This antibody Fv covers a patch of strands and loops on Cupin 2 conserved barrel domain-containing protein, from the Microgenomates group. The patch joins a stretch near the start of the target sequence to one much further along. All structures and outcomes here come from a structural model and, though plausible, have not been verified by experiment.

Target sequence: MMSKIYYRRLLLAIIIRGNKTPSKTTFYSPSTAPFQIGTIVKKSGETIRPHMHNEPVKTVRATQEVLVVERGKLIVDLYAPNGKRVHKVTLSGGDKIFLAAGGHGFKMLEDTVIFEVKQGPYPGYEKAKRYLDHHDSR

Starting design: VH: QVKLQQSGAEFVKAGASVKLSCKTSGYTFSDYLMHWVKQSPGQGLEWIGEINPDGDYINYNQKFKGKATLTVDKSSSTAYMHLNSLTSEDSAVYYCTSIAHNAQSWGQGTTVTVSS VL: DIELTQSPLSLPVSLGDQASISCTSSQSLLNYDGNTYLHWYLQKPGQSPKLLIYTVSNRASGVPDRFSGSGSGTDFTLKISRVEAADLGIYFCSQDGFDPITFGGGTKLEIK

Computed backbone of the complex, before any changes:
């Protein structure tokens, strides 16, 4: 259903399996995380009052992202900040992963479609990432 | 709810080896690293190393390289530590622990007593 | 290796007293991610260590609010506002933000 993957006390990822829906509105990420992720569960006729969020100045030190697998199947490798692969998971259609910290890599096991939400702004292809595959190539 | 059950006390002669076990229940074994910690009589705690659930990431304290070997059996949710070439300096209580879990579990400890 | 030095080594108290335990690291514990991974454990006689405070100041589940942690950089403090008999034992600080993971030498909290 939901799994949290840690390197020591560092949260690397949260996995939300698509084959189960929580019975009530559930928020998954820590309240201090730059990305707040959750599943909203409402019945027909319920409302969420019109609102705007307060806009304080925020400092963000990490690039976090959420992937939703729309269809297909992939392996996600998860890396500690020391560059070592410390875990891997298989995702399939309906599954979601929040990548909170550390590094990651993907291998598609089938033709796969993923919807991605990533913290911006985008710094350009050459500056967006650094590669880890000198010890644990895929 | 998290439970780490360690193997029983070991009484062994110098030069021998032992294999200690740590069985987990009450949380997903695959979510966390397993750590091992030594507590010598009258001394503090020393971190030995950490291992992931698949056994393909292992990180040792340099002091314990060559002394300790960490392994896991994911199907039984059990971590193991092998200590070789025992001396009286290896007599201690050894703990397994899942340091990252906020309800944090430590095993009950396994006493290793090395006689000459 | 990061050395953690605790003070005092032994702290005799009367029940109801405030207690204060210091942990000083040989270098800053501020990590690349802006967090400080300094933790406090209590080991009661005959038991394994149990987490009290994680990441400087956060109480672990079930830990009473008479325990508090503070500090930054190299200097950290655990305070107990009103010592109870259940608080007696050995307190350890620990850091797991840098390799290798290290522990302080311990502070024994005991009755006068």
């Amino acid at each position: 259903m939901m799994s949290k993957i840690y390197y020591r006390r560092l949260l690397l990822a949260i996995i939300i399996r698509g084959n189960k829906t929580p019975s009530k509105t559930t928020f998954y990420s820590p309240s201090t995380a730059p990305f707040q992720i959750g599943t909203i569960v409402k019945k027909s006729g319920e409302t969420i009052r019109p609102h705007m969020h307060n806009e304080p100045v925020k400092t963000v030190r990490a690039t976090q992202e959420v992937l939703v697998v729309e269809r297909g199947k992939l392996i996600v490798d998860l890396y500690a900040p020391n560059g070592k692969r410390v875990h891997k998971v298989t995702l399939s259609g309906g599954d979601k992963i929040f990548l909170a910290a550390g590094g990651h890599g993907f291998k598609m096991l089938e033709d796969t479609v993923i919807f991605e939400v990533k913290q911006g702004p985008y710094p350009g292809y050459e500056k967006a990432k650094r590669y880890l595959d000198h010890h644990d190539s895929r | 709810q998290v439970k780490l059950q360690q193997s029983g006390a070991e009484f062994v002669k110098a030069g021998a080896s032992v294999k200690l076990s740590c069985k987990t229940s009450g949380y997903t074994f695959s979510d966390y690293l397993m750590h091992w910690v030594k507590q010598s009589p009258g001394q503090g705690l020393e971190w030995i190393g950490e291992i992931n659930p698949d056994g393909d990431y292992i990180n040792y304290n340099q002091k314990f390289k060559g002394k300790a070997t960490l392994t896991v059996d994911k199907s039984s949710s059990t971590a193991y530590m092998h200590l070789n070439s025992l001396t009286s300096e290896d007599s201690a209580v050894y703990y397994c622990t899942s340091i990252a879990h906020n309800a944090q579990s430590w095993g009950q400890g396994t006493t290793v007593t090395v006689s000459s | 290796d990061i050395e953690l030095t605790q003070s005092p080594l032994s702290l005799p108290v009367s029940l109801g007293d405030q207690a204060s335990i210091s942990c000083t690291s040989s270098q800053s514990l501020l990590n690349y991610d802006g967090n400080t991974y300094l933790h406090w454990y209590l080991q009661k006689p005959g038991q394994s260590p149990k987490l009290l405070i994680y990441t400087v100041s956060n109480r672990a589940s079930g830990v009473p609010d008479r325990f508090s942690g503070s500090g930054s950089g190299t200097d950290f403090t655990l305070k107990i506002s009103r010592v109870e008999a259940a608080d007696l034992g050995i307190y350890f600080c620990s850091q797991d933000g840098f390799d290798p993971i290290t522990f302080g030498g311990g502070t024994k909290l005991e009755i006068k």

Numbering is sequential along each chain. Binder residues always carry VH or VL, and all others belong to the target.

At the outset, VH CDR-H1 lies against Y6 and Y7, while CDR-H2 reaches K84, R85 and V86. Both chains meet the loop arginines R8 and R9, and VL Y32 rests on P81. Each mutant is compared with the reference, the best design so far, beginning with the starting design.

Q: VL D33, in CDR-L1, grazes L10 and R61. What does VL D33→N do?

A: It is predicted to improve binding, and the mutant becomes the reference. The asparagine, similar in size but uncharged, only brushes L10. Such faint contact does not explain the gain.

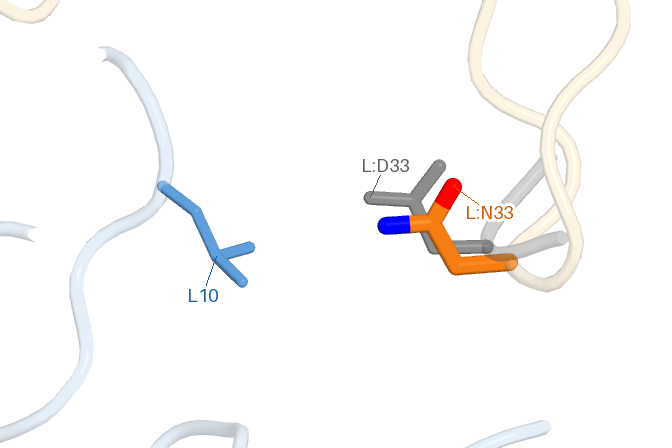
VL D33→N beside L10, with the old side chain gray, the new one orange and target residues blue, as in all the close-ups. In every panel, a dashed line is a polar contact in that particular model; a bond that most other predictions lack is treated as absent in the text.

Q: In CDR-L3, VL D96 forms a salt bridge with R9 and a backbone hydrogen bond with R8. How does VL D96→Q fare?

A: The predicted effect is negative, so the aspartate stays. Glutamine hydrogen-bonds to R9, but the salt bridge and the bond to R8 disappear, as does the packing of VH I99 on R9. A neutral amide is probably a poor substitute for a carboxylate beside arginine.

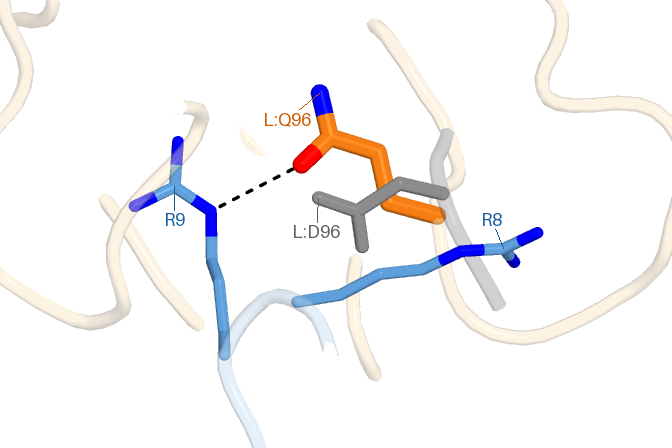
VL D96→Q with R8 and R9.

Q: What if the same aspartate, bonded to R8 and R9, becomes aromatic through VL D96→W?

A: This is predicted to impair binding severely and is dropped. The model finds no reliable arrangement of the complex. Tryptophan removes the negative charge, and its bulk may add to the problem.

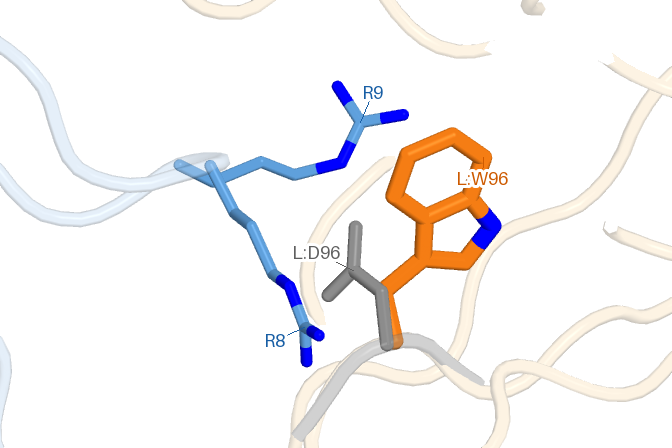
VL D96→W laid onto the reference pose, with R8 and R9.

Q: VH A100, in CDR-H3, makes a backbone hydrogen bond to R9. What follows from VH A100→P?

A: Predicted binding is about the same, and the reference stands. Proline has no lasting contact with the target. VH D31 also loses its packing on K4 and its backbone bond to Y6, and VL L51 leaves R9. The contacts do not show why these losses cost so little.

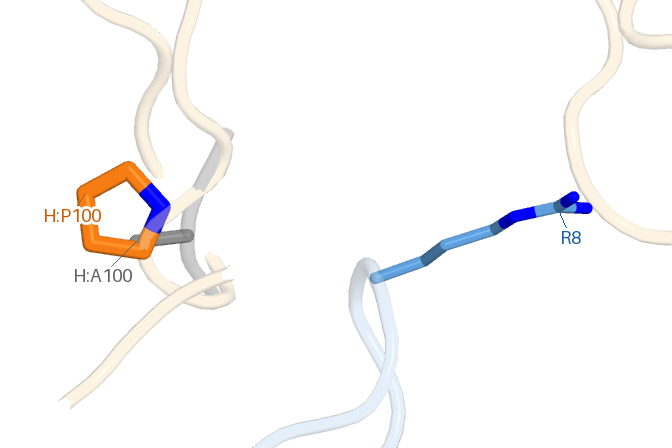
VH A100→P near R8.

Q: How does a small polar residue, VL D96→T, compare with the aspartate that holds R8 and R9?

A: The predicted effect is strongly negative, and the replacement is set aside. No dependable pose emerges. Threonine is compact and can form hydrogen bonds, which suggests that those qualities are insufficient without the charge.

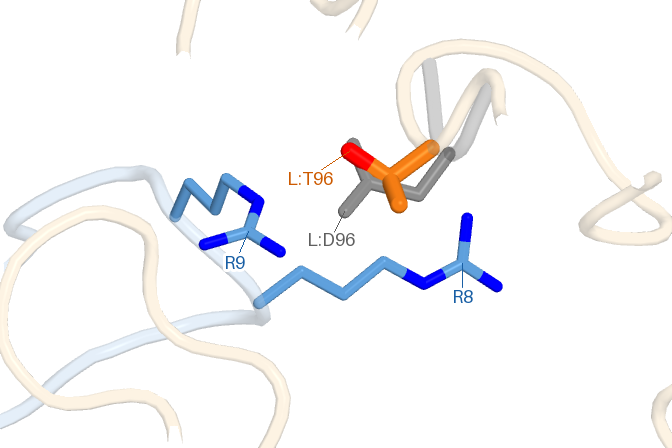
VL D96→T laid onto the reference pose, with R8 and R9.

Q: What happens when VL D96→L puts a hydrophobic side chain in place of that partner of R8 and R9?

A: Leucine is predicted to impair binding greatly, so it is not kept. The model cannot place the binder with confidence. Leucine branches much as aspartate does, but presumably leaves the charge of R9 poorly compensated.

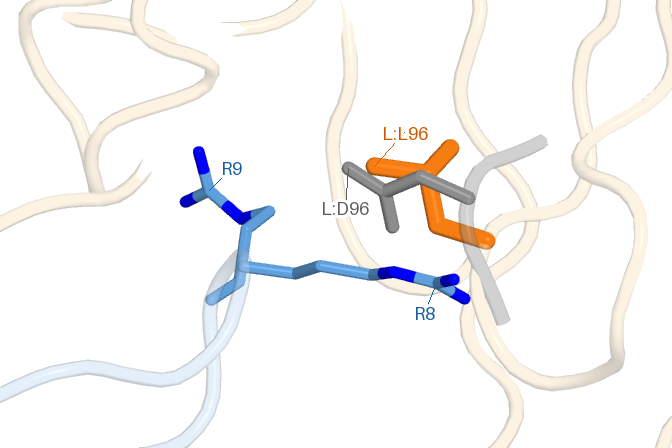
VL D96→L with R8 and R9.

Q: VH A100 reaches R9 through a backbone hydrogen bond. What is the effect of VH A100→R?

A: The predicted effect is positive, and this mutant is the new reference. The backbone bond persists, while VL L51 stops packing on R9. The long, charged side chain gains no evident partner on the target, so the reason for the improvement is unclear.

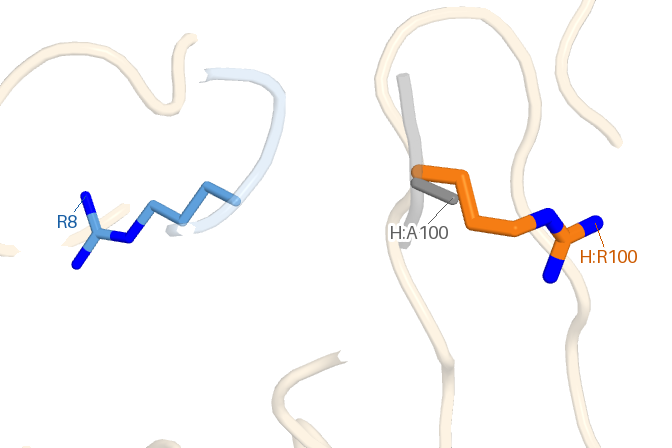
VH A100→R near R8.

Q: VH E50, in CDR-H2, forms a salt bridge with R8. What comes of reversing its charge with VH E50→K?

A: A large negative effect is predicted, and the glutamate remains. The complex has no trustworthy pose. Lysine probably turns attraction to R8 into repulsion.

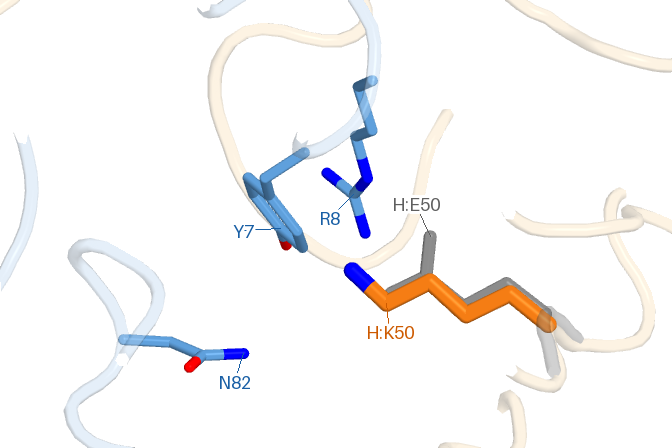
VH E50→K laid onto the reference pose, with Y7, R8 and N82.

Q: VH Q104, in CDR-H3, hydrogen-bonds to R9. What does VH Q104→D bring?

A: It leaves predicted binding essentially unchanged and is not adopted. The aspartate forms a salt bridge with R9, but VH A103 loses its backbone hydrogen bond to that arginine. The gain and loss may cancel.

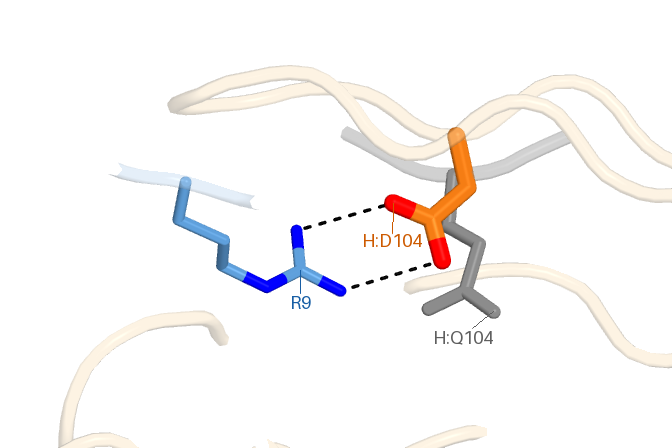
VH Q104→D with R9.

Q: VH H101, also in CDR-H3, packs against Y6. How does VH H101→P turn out?

A: Proline is predicted to improve binding and is carried into the reference. It packs against both Y6 and R9. Elsewhere, VH D31 gains packing on Y6 and VH N59 hydrogen-bonds to K84, though VL Y41 loses its hydrogen bond to R9. The compact, rigid ring may steady the loop in a shape that fits this surface.

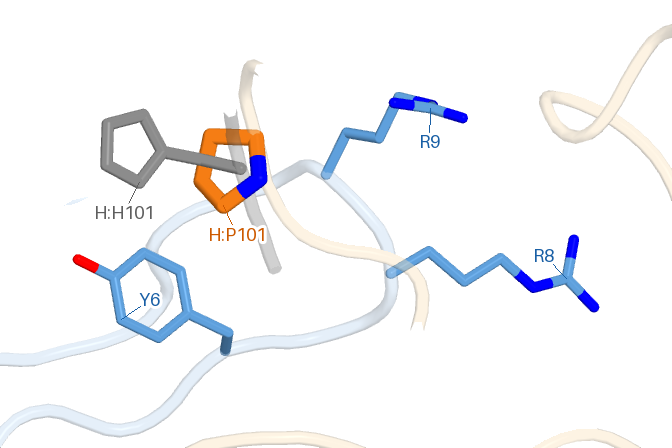
VH H101→P with Y6, R8 and R9.

Q: VH I99, in CDR-H3, lies against both R8 and R9. What happens on enlarging it with VH I99→W?

A: The mutant is predicted to impair binding sharply, so isoleucine is retained. Tryptophan touches R8 but no longer R9. VH P101 also loses R9, VH D31 stops packing on Y6, and the bond from VH N59 to K84 breaks. The large ring probably pushes the surrounding interface out of position.

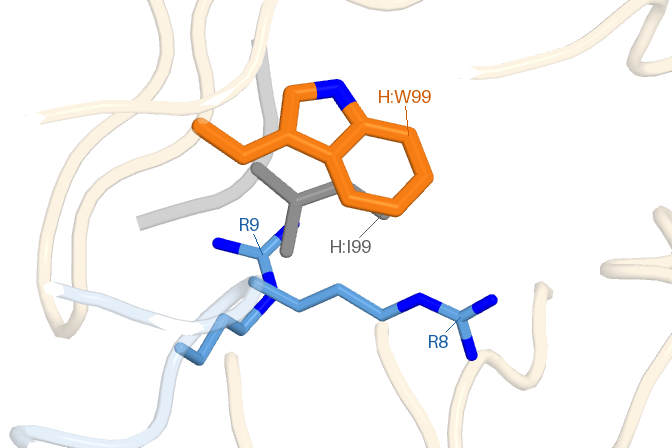
VH I99→W with R8 and R9.

Q: VH D31, in CDR-H1, packs on Y6 and shares a backbone-to-backbone hydrogen bond with it. What about VH D31→T?

A: The predicted effect is neutral, and the reference is unchanged. Threonine keeps the packing without the hydrogen bond. Neither that bond nor the negative charge seems essential here.

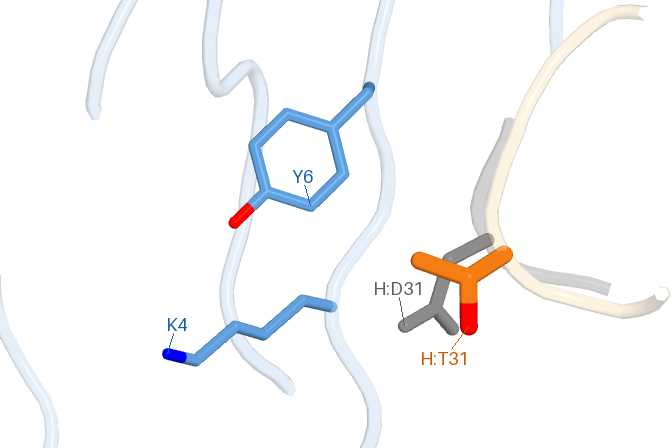
VH D31→T with K4 and Y6.

Q: VL D96 pairs with R9 and hydrogen-bonds to R8. What does VL D96→R do there?

A: The predicted effect is heavily negative, and the mutant is discarded. No convincing pose is found. A positive charge would probably repel the target's arginines, and like the other replacements here, it removes the carboxylate that pairs with R9.

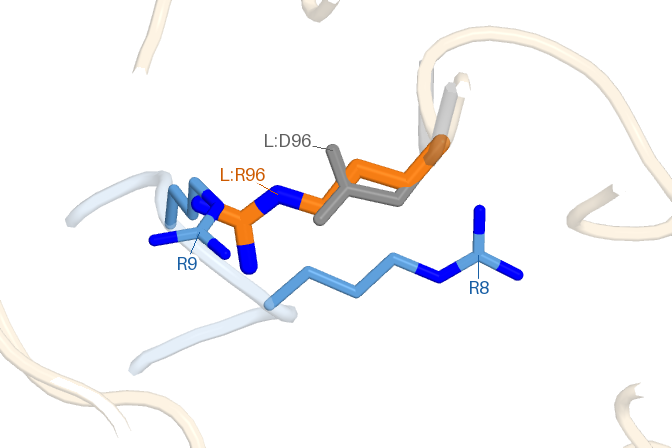
VL D96→R laid onto the reference pose, with R8 and R9.

Q: The framework residue VL Y54 makes only glancing contact with R9. How does VL Y54→L compare?

A: No clear change in binding is predicted, so tyrosine stays. Leucine likewise skims R9, and VL F98 gains a backbone hydrogen bond to R8. So marginal a contact apparently does not need an aromatic ring.

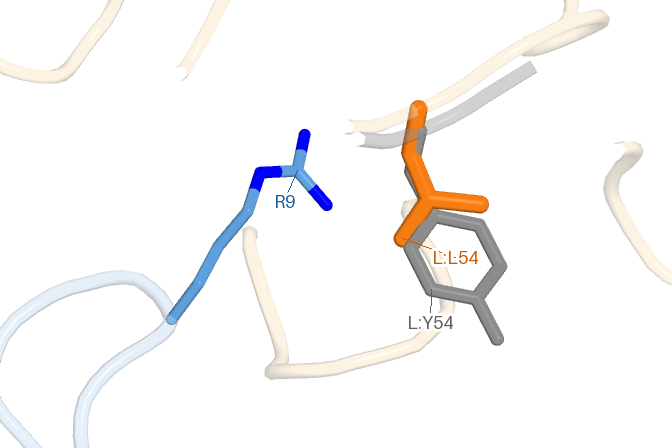
VL Y54→L beside R9.

Q: VL N35, in CDR-L1, has no consistent contact with the target. What results from VL N35→T?

A: Predicted binding holds level, and the replacement is not carried forward. Threonine also stays clear of the target, which probably explains why the exchange matters so little.

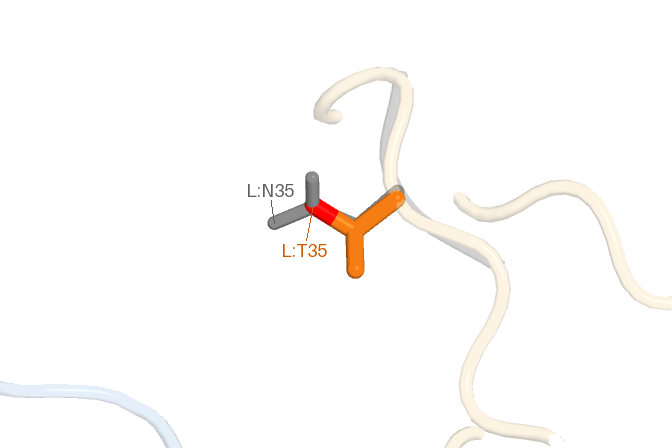
VL N35→T, with no target residue close enough to be drawn.

Q: VL Y32, in the same loop, rests on P81. What is the result of shortening it with VL Y32→S?

A: The predicted effect is negligible, and the reference keeps its tyrosine. Serine gives up P81 and just grazes R61. The packing of tyrosine on proline therefore seems to contribute little.

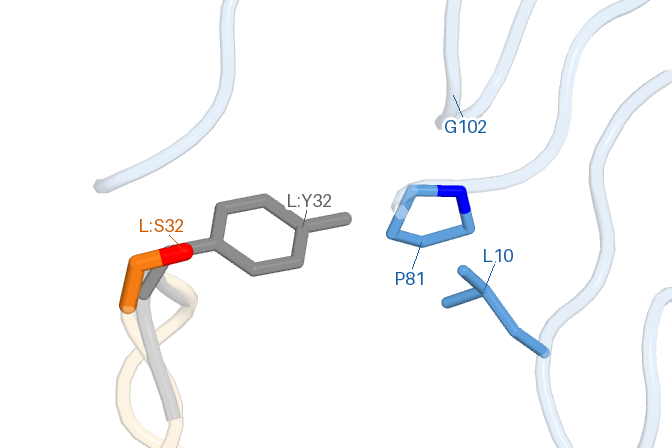
VL Y32→S with L10, P81 and G102.

Q: VL G97, in CDR-L3, lightly touches R8. What does adding a methyl group through VL G97→A do?

A: It is predicted neither to improve nor to impair binding appreciably, so glycine remains. Alanine touches R8 just as lightly. There appears to be room for the methyl group, but little for it to gain.

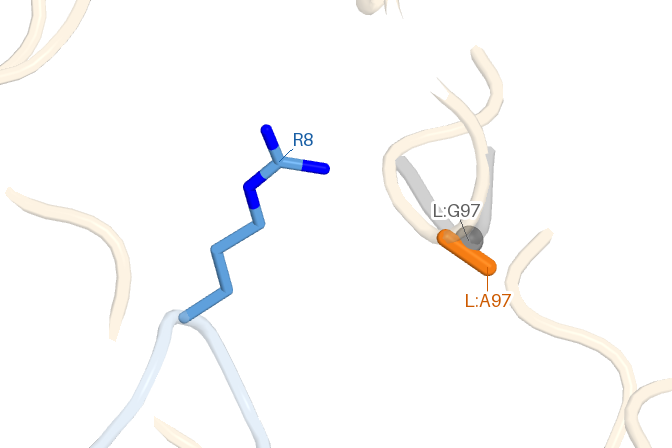
VL G97→A beside R8.

The best design overall combines VL D33→N, VH A100→R and VH H101→P. It is predicted to bind much better than the starting design, and its interface is modelled with confidence.

Final design: VH: QVKLQQSGAEFVKAGASVKLSCKTSGYTFSDYLMHWVKQSPGQGLEWIGEINPDGDYINYNQKFKGKATLTVDKSSSTAYMHLNSLTSEDSAVYYCTSIRPNAQSWGQGTTVTVSS VL: DIELTQSPLSLPVSLGDQASISCTSSQSLLNYNGNTYLHWYLQKPGQSPKLLIYTVSNRASGVPDRFSGSGSGTDFTLKISRVEAADLGIYFCSQDGFDPITFGGGTKLEIK

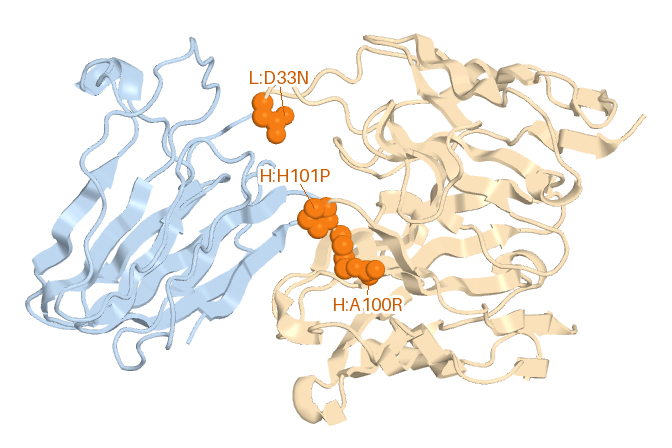
The whole final complex, with the target pale blue, the binder pale orange and side chains that differ from the start as orange spheres.

The predictions favor a binder built around the target's R8 and R9. They call for acidic side chains at VH E50, facing R8, and at VL D96, facing R9. VL D99 also forms a salt bridge with R8, though it was not varied. Another acid beside R9, at VH 104, offers no predicted advantage.

Around these charges, the model favors compact packing: isoleucine at VH 99 against both arginines, and proline at VH 101 against Y6 and R9. It also prefers arginine at VH 100 and asparagine at VL 33, for reasons the contacts leave open. CDR-H2 extends the interface over N82 and K84 to V86, while VH 31 and VL 32, 35, 54 and 97 each tolerate the replacement tried.

The changes to avoid, according to the predictions, are removing the charge at VL 96, reversing it at VH 50, and crowding the arginines with a bulky ring at VH 99.